The target was a bacterial four-helix bundle protein, and the binder was a 123-residue nanobody (VHH). The site comprised the target's N-terminal segment, a short loop between helices, and the neighboring helical surfaces.

Target sequence: MGNKDIVDRTYSFALRVIKLVSSLPHNKVCEVIGGQLLRSGTSVGANMEEAQAAYSKKEFCNKIGISHKEARESNYWLRLLKDSGQVKAELIKNITSESEEIVKILFSIGKKSKMTVK

Starting nanobody: EVQLVESGGGLVKPGGSLRLSCAASGFTFDDYLMAWFRQAPGKEREFVSAILDPDFILYARSVKGRFTISRDNAKNSLYLQMNSLRAEDTAVYYCAAKDDIWGWYSESQYDYWGQGTLVTVSS

Modelled complex:
């Protein structure tokens, strides 16, 4: 079993977000917050895909930055679902923890890319 | 002087496995993005995999799930575990290094290269 690459990791996160949102209670709060989470959580991987296709370092850094911001937004919506009691903490714990790790990783990638002199 | 020396290539049947190694010297190994590229006969050199640390690992789509890249910073060594080998994996495999994580997919962005090790997958 090899380490999962960062592109695959953000893709898997998107799938877990889709699965979570599909399972949310059917009420107005979950509809609205779930919709926001669905957009931001899938955008993390979408911007990572765009970073792979970058034609310049500037474009790469920009897409990593957007991916990072979407991961932070996703973490926020996940915390709202948890702390508002809309989803049992146990059921959302692992995906919330993964979002925190993805935020840290994308921040680190962005920092390394911007600070490296070639 | 910088040196990257690949080893572990050979002849293997389809479905088989090989483990490539790359011994590095002459630079601060821990700080470099390390990568494997390969070049099949008559084709351009193509990206296979790269690793900086456990959180920054990349694979070409053609090798995902079959190849595993790793590094041992204490030994200044890069590895590629190749499983479920196919005829299209036949190529000379090159170890490469760069000090920036941008552009990992492009051979022109890498500063240092090894001489290559031949992998032949044939019945």
């Amino acid at each position: 079993m090899g380490n999962k690459d960062i592109v695959d990791r953000t893709y898997s996160f998107a799938l877990r977000v889709i699965k979570l949102v599909s399972s949310l209670p059917h009420n107005k709060v979950c509809e609205v917050i779930g919709g926001q989470l669905l957009r931001s959580g899938t955008s993390v991987g979408a911007n990572m895909e765009e970073a792979q296709a970058a034609y310049s370092k500037k474009e790469f850094c920009n897409k990593i930055g957007i991916s990072h911001k979407e991961a932070r937004e996703s973490n926020y919506w996940l915390r709202l679902l948890k702390d508002s009691g809309q989803v049992k903490a146990e059921l959302i714990k692992n995906i919330t923890s993964e979002s925190e790790e993805i935020v840290k990783i994308l921040f680190s990638i962005g920092k390394k890319s911007k600070m490296t002199v070639k | 002087e910088v040196q990257l020396v690949e080893s572990g290539g050979g002849l293997v049947k389809p479905g088989g496995s090989l483990r490539l190694s790359c011994a590095a010297s002459g630079f601060t190994f821990d700080d470099y993005l390390m990568a494997w590229f390969r070049q099949a006969p008559g084709k351009e050199r193509e990206f296979v995999s790269a690793i900086l640390d456990p959180d920054f690992i990349l694979y070409a789509r053609s090798v995902k799930g079959r190849f595993t890249i790793s590094r041992d910073n204490a030994k200044n060594s890069l590895y590629l575990q190749m499983n479920s080998l196919r005829a299209e994996d036949t190529a000379v495999y090159y170890c490469a290094a760069k000090d920036d994580i941008w552009g990992w997919y492009s051979e022109s962005q890498y500063d240092y290269w090894g001489q290559g090790t031949l992998v032949t997958v044939s019945s």

All structures and binding effects here were computed, and experiments might show otherwise. Residues are numbered sequentially along each chain, not by an antibody scheme. Each mutant was made from and compared with the current lead, initially the starting nanobody.

## Mutant 1: I57N

Binder I57, in CDR2, lay against target N3 and D5 and shared a backbone hydrogen bond with target I6. The predicted outcome of I57N was a loss of affinity, and the swap was dropped. The mutant could not be placed reliably on the target. Isoleucine favors an extended backbone, so it may have supported the pairing better than asparagine.

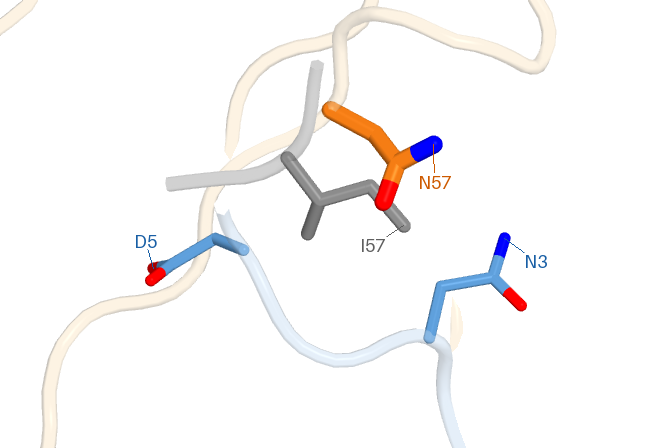
I57N, with the old side chain in gray, the new one in orange, and target N3 and D5 in blue. Here and below, any dashes link polar atoms that lie close in one sampled model; the text counts only contacts that most of the models share.

## Mutant 2: Y59E, W102T and Q109K

Binder Y59 contacted target D5, partly through a backbone hydrogen bond. In CDR3, W102 rested against target Y55, S56, K57 and F60, while Q109 had no steady partner. Taken together, the swaps appeared to disfavor modelled binding strongly and were discarded. No dependable pose emerged. Removing the broad indole ring was a plausible cause, although its effect was not isolated.

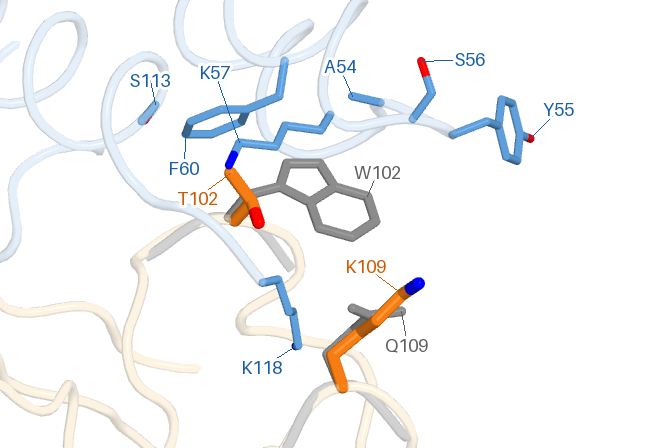
W102T and Q109K, overlaid on the earlier design's pose, with target residues including Y55, K57 and F60.

## Mutant 3: I101L and Y105D

In CDR3, I101 touched target I109, and Y105 hydrogen-bonded to the backbone of target A54. Predicted binding was enhanced, and both swaps were carried forward. Binder L101 reached target F60 and binder D105 hydrogen-bonded to target Q52, while the salt bridge from binder D55 to target R9 disappeared. Leucine may have fitted the hydrophobic surface better, but neither swap could be credited alone.

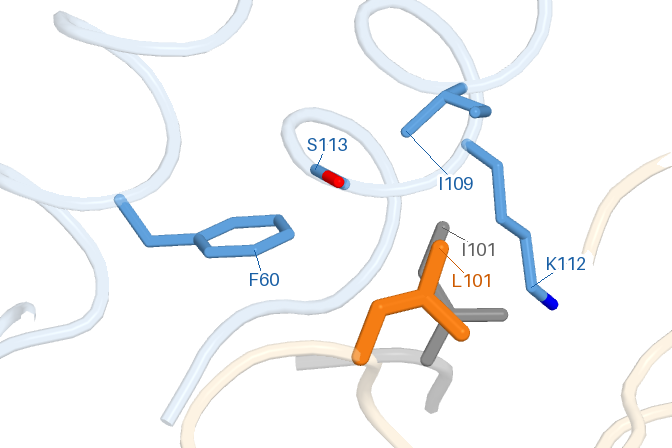
I101L with target F60, I109, K112 and S113.

## Mutant 4: F56Y and W104P

Binder F56 sat against target I109, and binder W104 against target Q52 and F60. Under these swaps, the modelled interface became neither clearly stronger nor weaker, and the current lead stood. Y56 added contact with target I6 and a hydrogen bond to target Q52, which binder L58 also reached but P104 only grazed. Gains and losses may have cancelled.

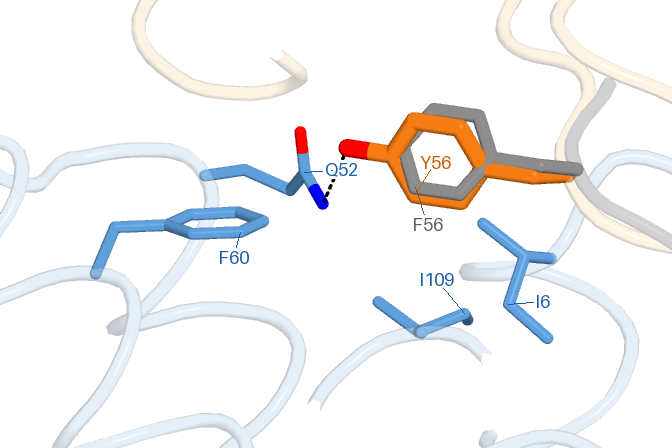
F56Y with target I6, Q52, F60 and I109.

## Mutant 5: F56H

Histidine replaced the binder phenyl ring that leaned on target I109. This yielded a far looser predicted binder, so F56 stayed. The bound geometry was uncertain, but a smaller, more polar ring was probably a poor partner for an aliphatic side chain.

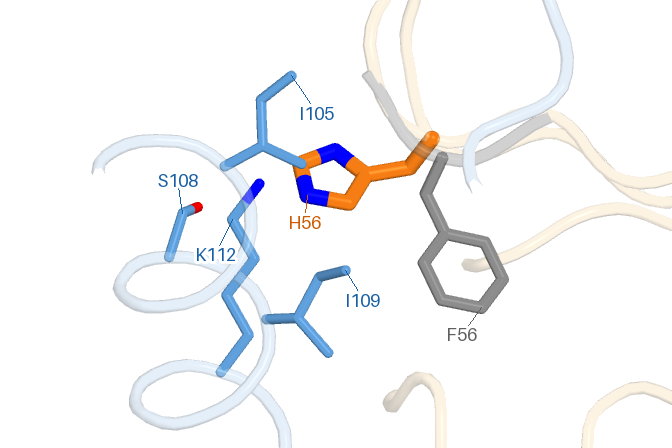
F56H with target I105, S108, I109 and K112.

## Mutant 6: Y59R

Binder Y59 hydrogen-bonded to target D5 through its backbone. Y59R gave a predicted loss of affinity and was not kept. The bond survived, but binder L58 lost contact with target I6. Arginine formed no salt bridge with the nearby aspartate, and tyrosine may have been better at holding this stretch of CDR2 in position.

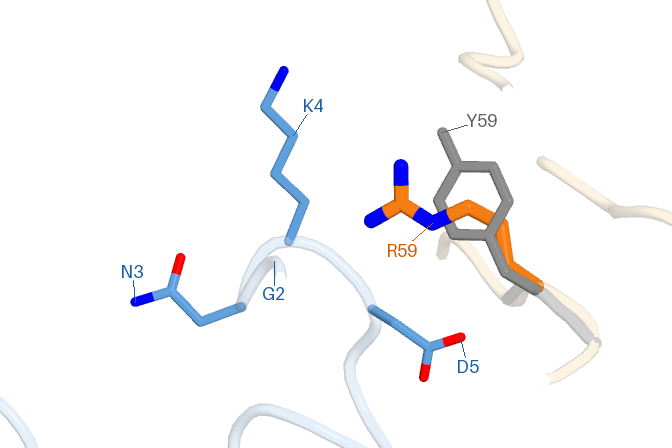
Y59R with target G2, N3, K4 and D5.

## Mutant 7: D55G

Binder D55, in CDR2, lay against target I105. Taken on its own, D55G appeared to favor computed binding and entered the current lead. Glycine only brushed target I6 and I105, but binder L101 gained contact with target K112, and binder W102 hydrogen-bonded to the backbone of target A54. Removing a charge from beside a hydrophobic residue, or freeing the backbone, may have let the loops settle better.

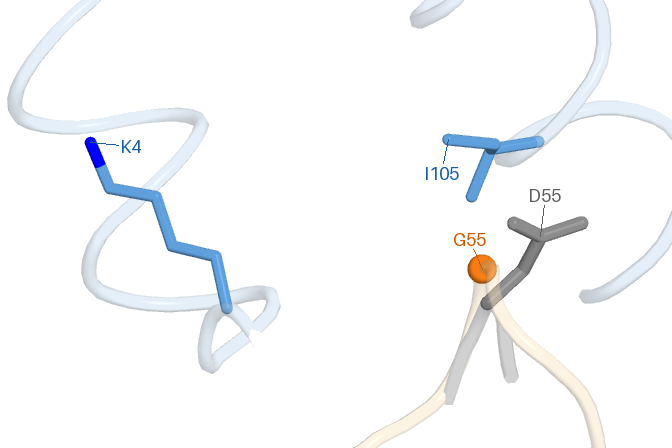
D55G with target K4 and I105.

## Mutant 8: L58Q and W102Y

Binder L58 touched target I6, while binder W102 spanned target Y55, S56, K57 and F60 and bonded to the A54 backbone. Predicted binding was greatly diminished, and neither swap was retained. Q58 lay against target D5 instead of I6. Y102 still covered the same target residues, with its hydrogen bond moved to the Y55 backbone. The lost hydrophobic contact, the smaller ring, or both could have been responsible.

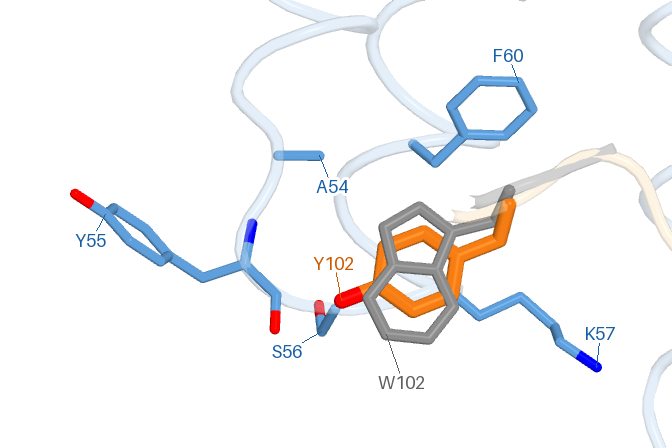
W102Y with target A54, Y55, S56, K57 and F60.

## Mutant 9: D100K

Binder D100, in CDR3, formed a salt bridge with target K57 and touched target T116. Under D100K, the modelled interface became weaker, so aspartate remained. K100 kept only marginal contact with T116. Binder L101 traded target I109 for S113, and binder W102 lost its hydrogen bond. The likely cause was replacing an ion pair with two like charges.

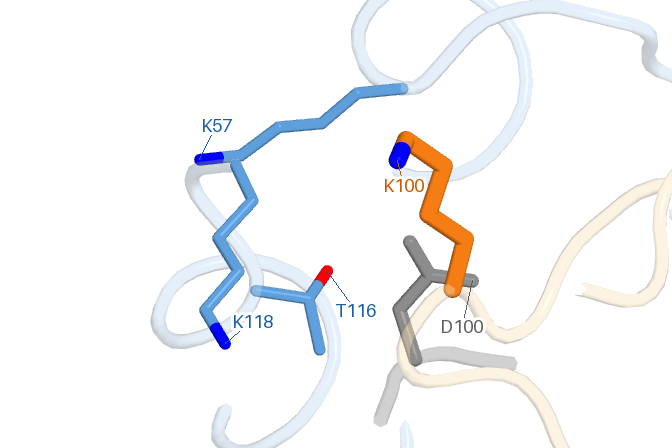
D100K with target K57, T116 and K118.

## Mutant 10: D53E

Binder D53, in CDR2, had no persistent target contact. D53E yielded a binder predicted to be roughly equivalent to the current lead and was not adopted. The longer side chain hydrogen-bonded to target S108, but such a bond may barely repay the cost of displacing water.

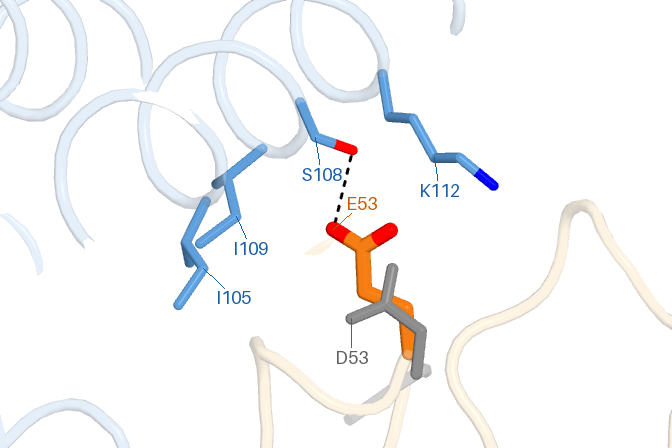
D53E with target I105, S108, I109 and K112.

## Mutant 11: L58N

Asparagine replaced the binder leucine that rested on target I6. The predicted outcome was a loss of affinity, and L58 stayed. N58 only skimmed target D5, I6 and V7, suggesting that a polar amide could not reproduce leucine's hydrophobic packing.

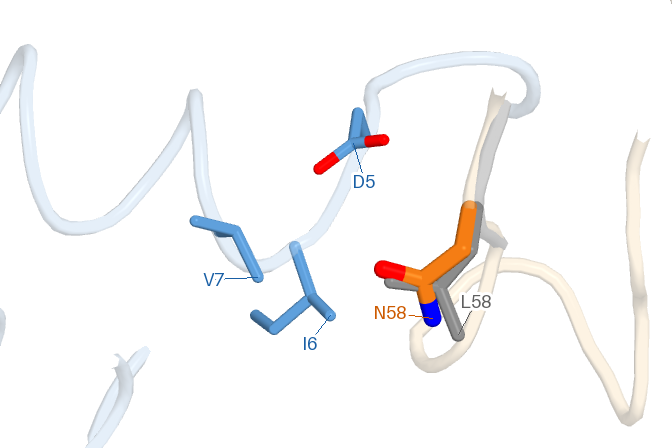
L58N with target D5, I6 and V7.

## Mutant 12: G55M and Y59D

Binder G55 lightly touched target I6 and I105, and the backbone of binder Y59 bonded to target D5. Together, the swaps appeared to disfavor modelled binding severely and were discarded. No reliable pose was obtained. Methionine may have crowded the loop, or aspartate may have repelled target D5, but the effects were not separable.

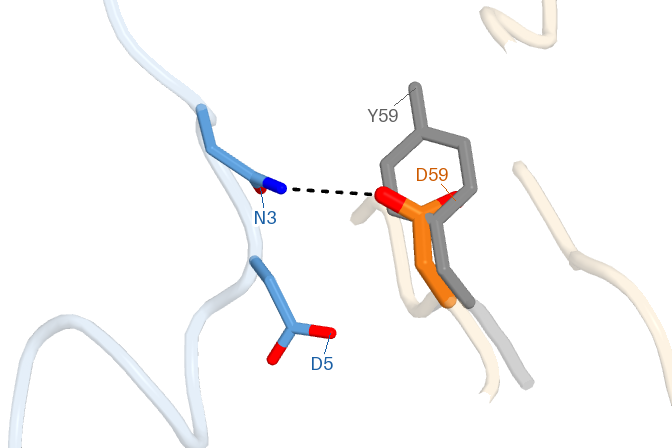
Y59D with target N3 and D5.

## Mutant 13: G103N

Binder G103, in CDR3, made no steady contact with the target. With G103N, predicted binding was essentially preserved, and the current lead was unchanged. Asparagine found no lasting partner either, consistent with a position that contributed little directly.

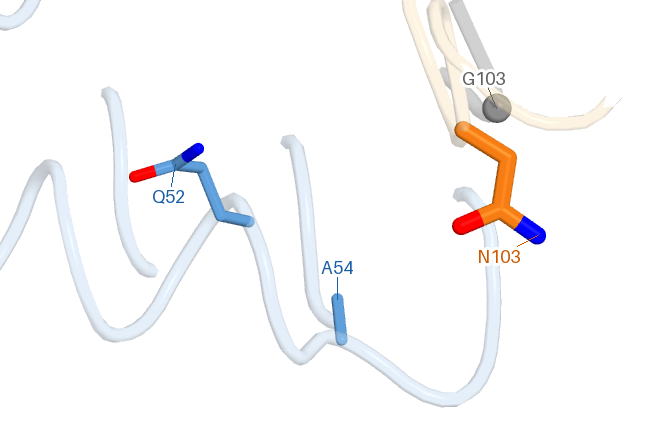
G103N with target Q52 and A54.

## Mutant 14: L52Y

Binder L52, in CDR2, scarcely reached target K112. Under L52Y, the computed interface became stronger, and the swap was kept. Y52 lay against K112, and the backbone of binder D99 hydrogen-bonded to the same lysine, although binder W102 lost its bond to target A54. The aromatic ring probably offered a broader surface for the lysine's long aliphatic chain.

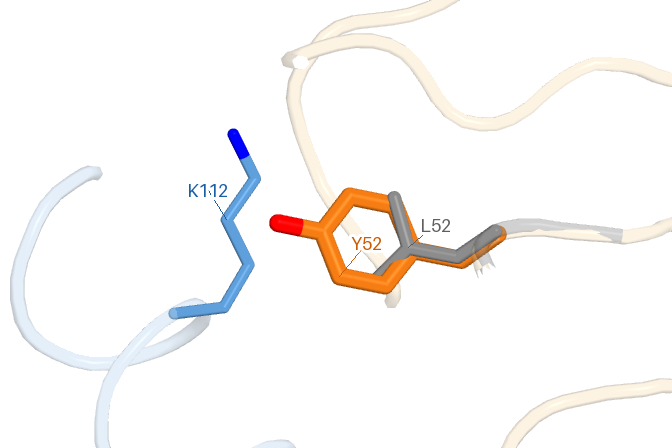
L52Y with target K112.

## Mutant 15: F56Y

Binder F56 still contacted target I109. F56Y, applied alone, yielded a tighter predicted binder and was carried forward. Y56 kept that contact, added target I6 and hydrogen-bonded to target Q52. Elsewhere, binder D99 switched to a salt bridge with target K112 and binder W102 regained its bond, while binder D100 and W104 lost some packing. Tyrosine probably helped by adding a hydrogen bond while retaining the large ring that histidine lacked.

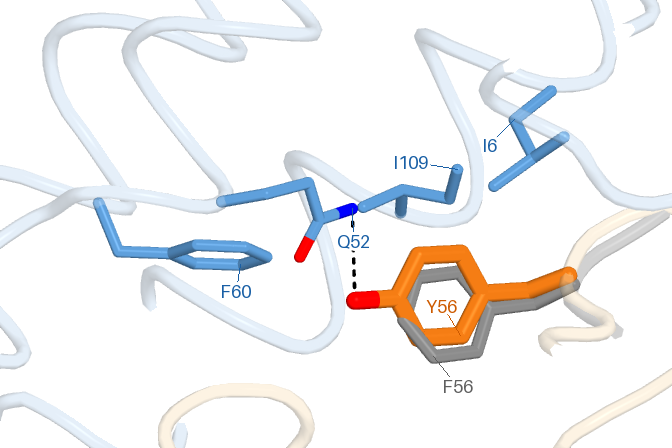
F56Y with target I6, Q52, F60 and I109.

## Mutant 16: L58S

Serine replaced binder L58, the partner of target I6. The prediction was again a loss of affinity, and leucine was retained. S58 merely grazed target D5, and binder Y56 lost its bond to target Q52. As with asparagine, a short polar side chain seemed unable to cover I6.

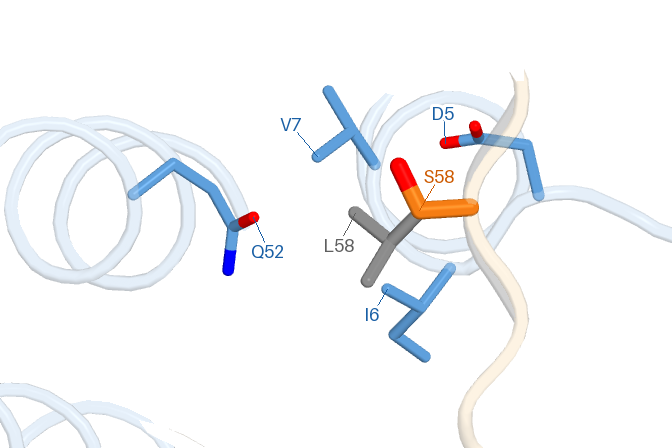
L58S with target D5, I6, V7 and Q52.

## Mutant 17: W104P, D105Y and Q109R

Binder W104 contacted and hydrogen-bonded to target Q52, whereas binder D105 and Q109 had no steady partners at this stage. Taken together, the swaps appeared to favor predicted binding, and all were kept. The restored Y105 lay against Q52, which P104 only brushed, and R109 lightly touched target A54. Binder D100 regained packing with target K57, and binder W102 added packing with A54. Proline may have shaped CDR3 while tyrosine took over at Q52, but no single swap could be credited.

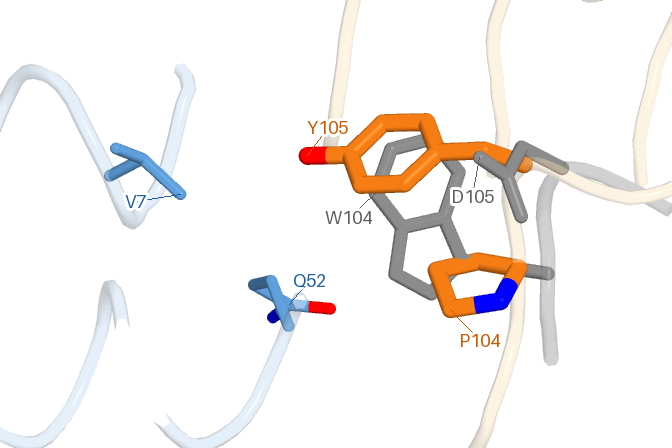
W104P and D105Y with target V7 and Q52.

## The final design and the target's preferences

Mutant 17 was the best design overall and was predicted to bind far better than the start. It carried L52Y, D55G, F56Y, I101L, W104P and Q109R, with binder position 105 back at its original tyrosine.

Final nanobody: EVQLVESGGGLVKPGGSLRLSCAASGFTFDDYLMAWFRQAPGKEREFVSAIYDPGYILYARSVKGRFTISRDNAKNSLYLQMNSLRAEDTAVYYCAAKDDLWGPYSESRYDYWGQGTLVTVSS

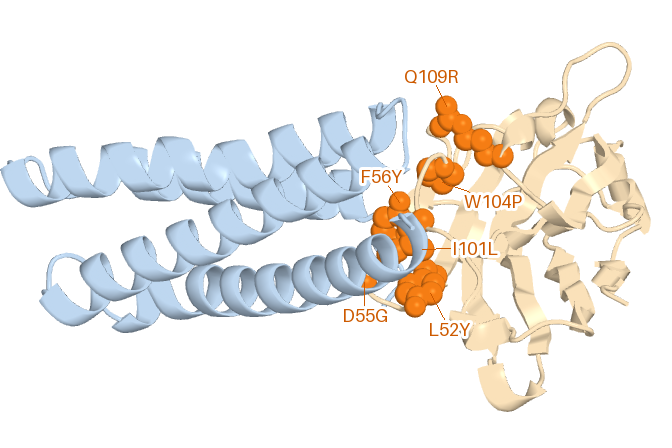
The final complex, with the target in pale blue, the binder in pale orange, and side chains that differ from the start as orange spheres.

The predictions favored an interface carried by CDR2 and CDR3. In CDR2, they preferred tyrosine at 52 against target K112, glycine over aspartate at 55, and tyrosine at 56 to link target I6, I109 and Q52. Along the target's N-terminal segment, they favored the binder's hydrophobic I57 and L58 and aromatic Y59. In CDR3, they favored an acid at 100 opposite target K57. The best design also placed binder L101 on target F60 and I109, binder W102 across the target loop around Y55, and binder Y105 on target Q52, although these positions were varied only in combination.

The predictions disfavored polar replacements at binder 57 and 58, histidine at 56, charged residues at 59 and charge reversal at 100. Both mutants lacking W102 fared far worse, though each carried other swaps. An added hydrogen bond did not by itself ensure a predicted gain, whereas the favorable aromatic swaps at binder 52 and 56 both extended packing.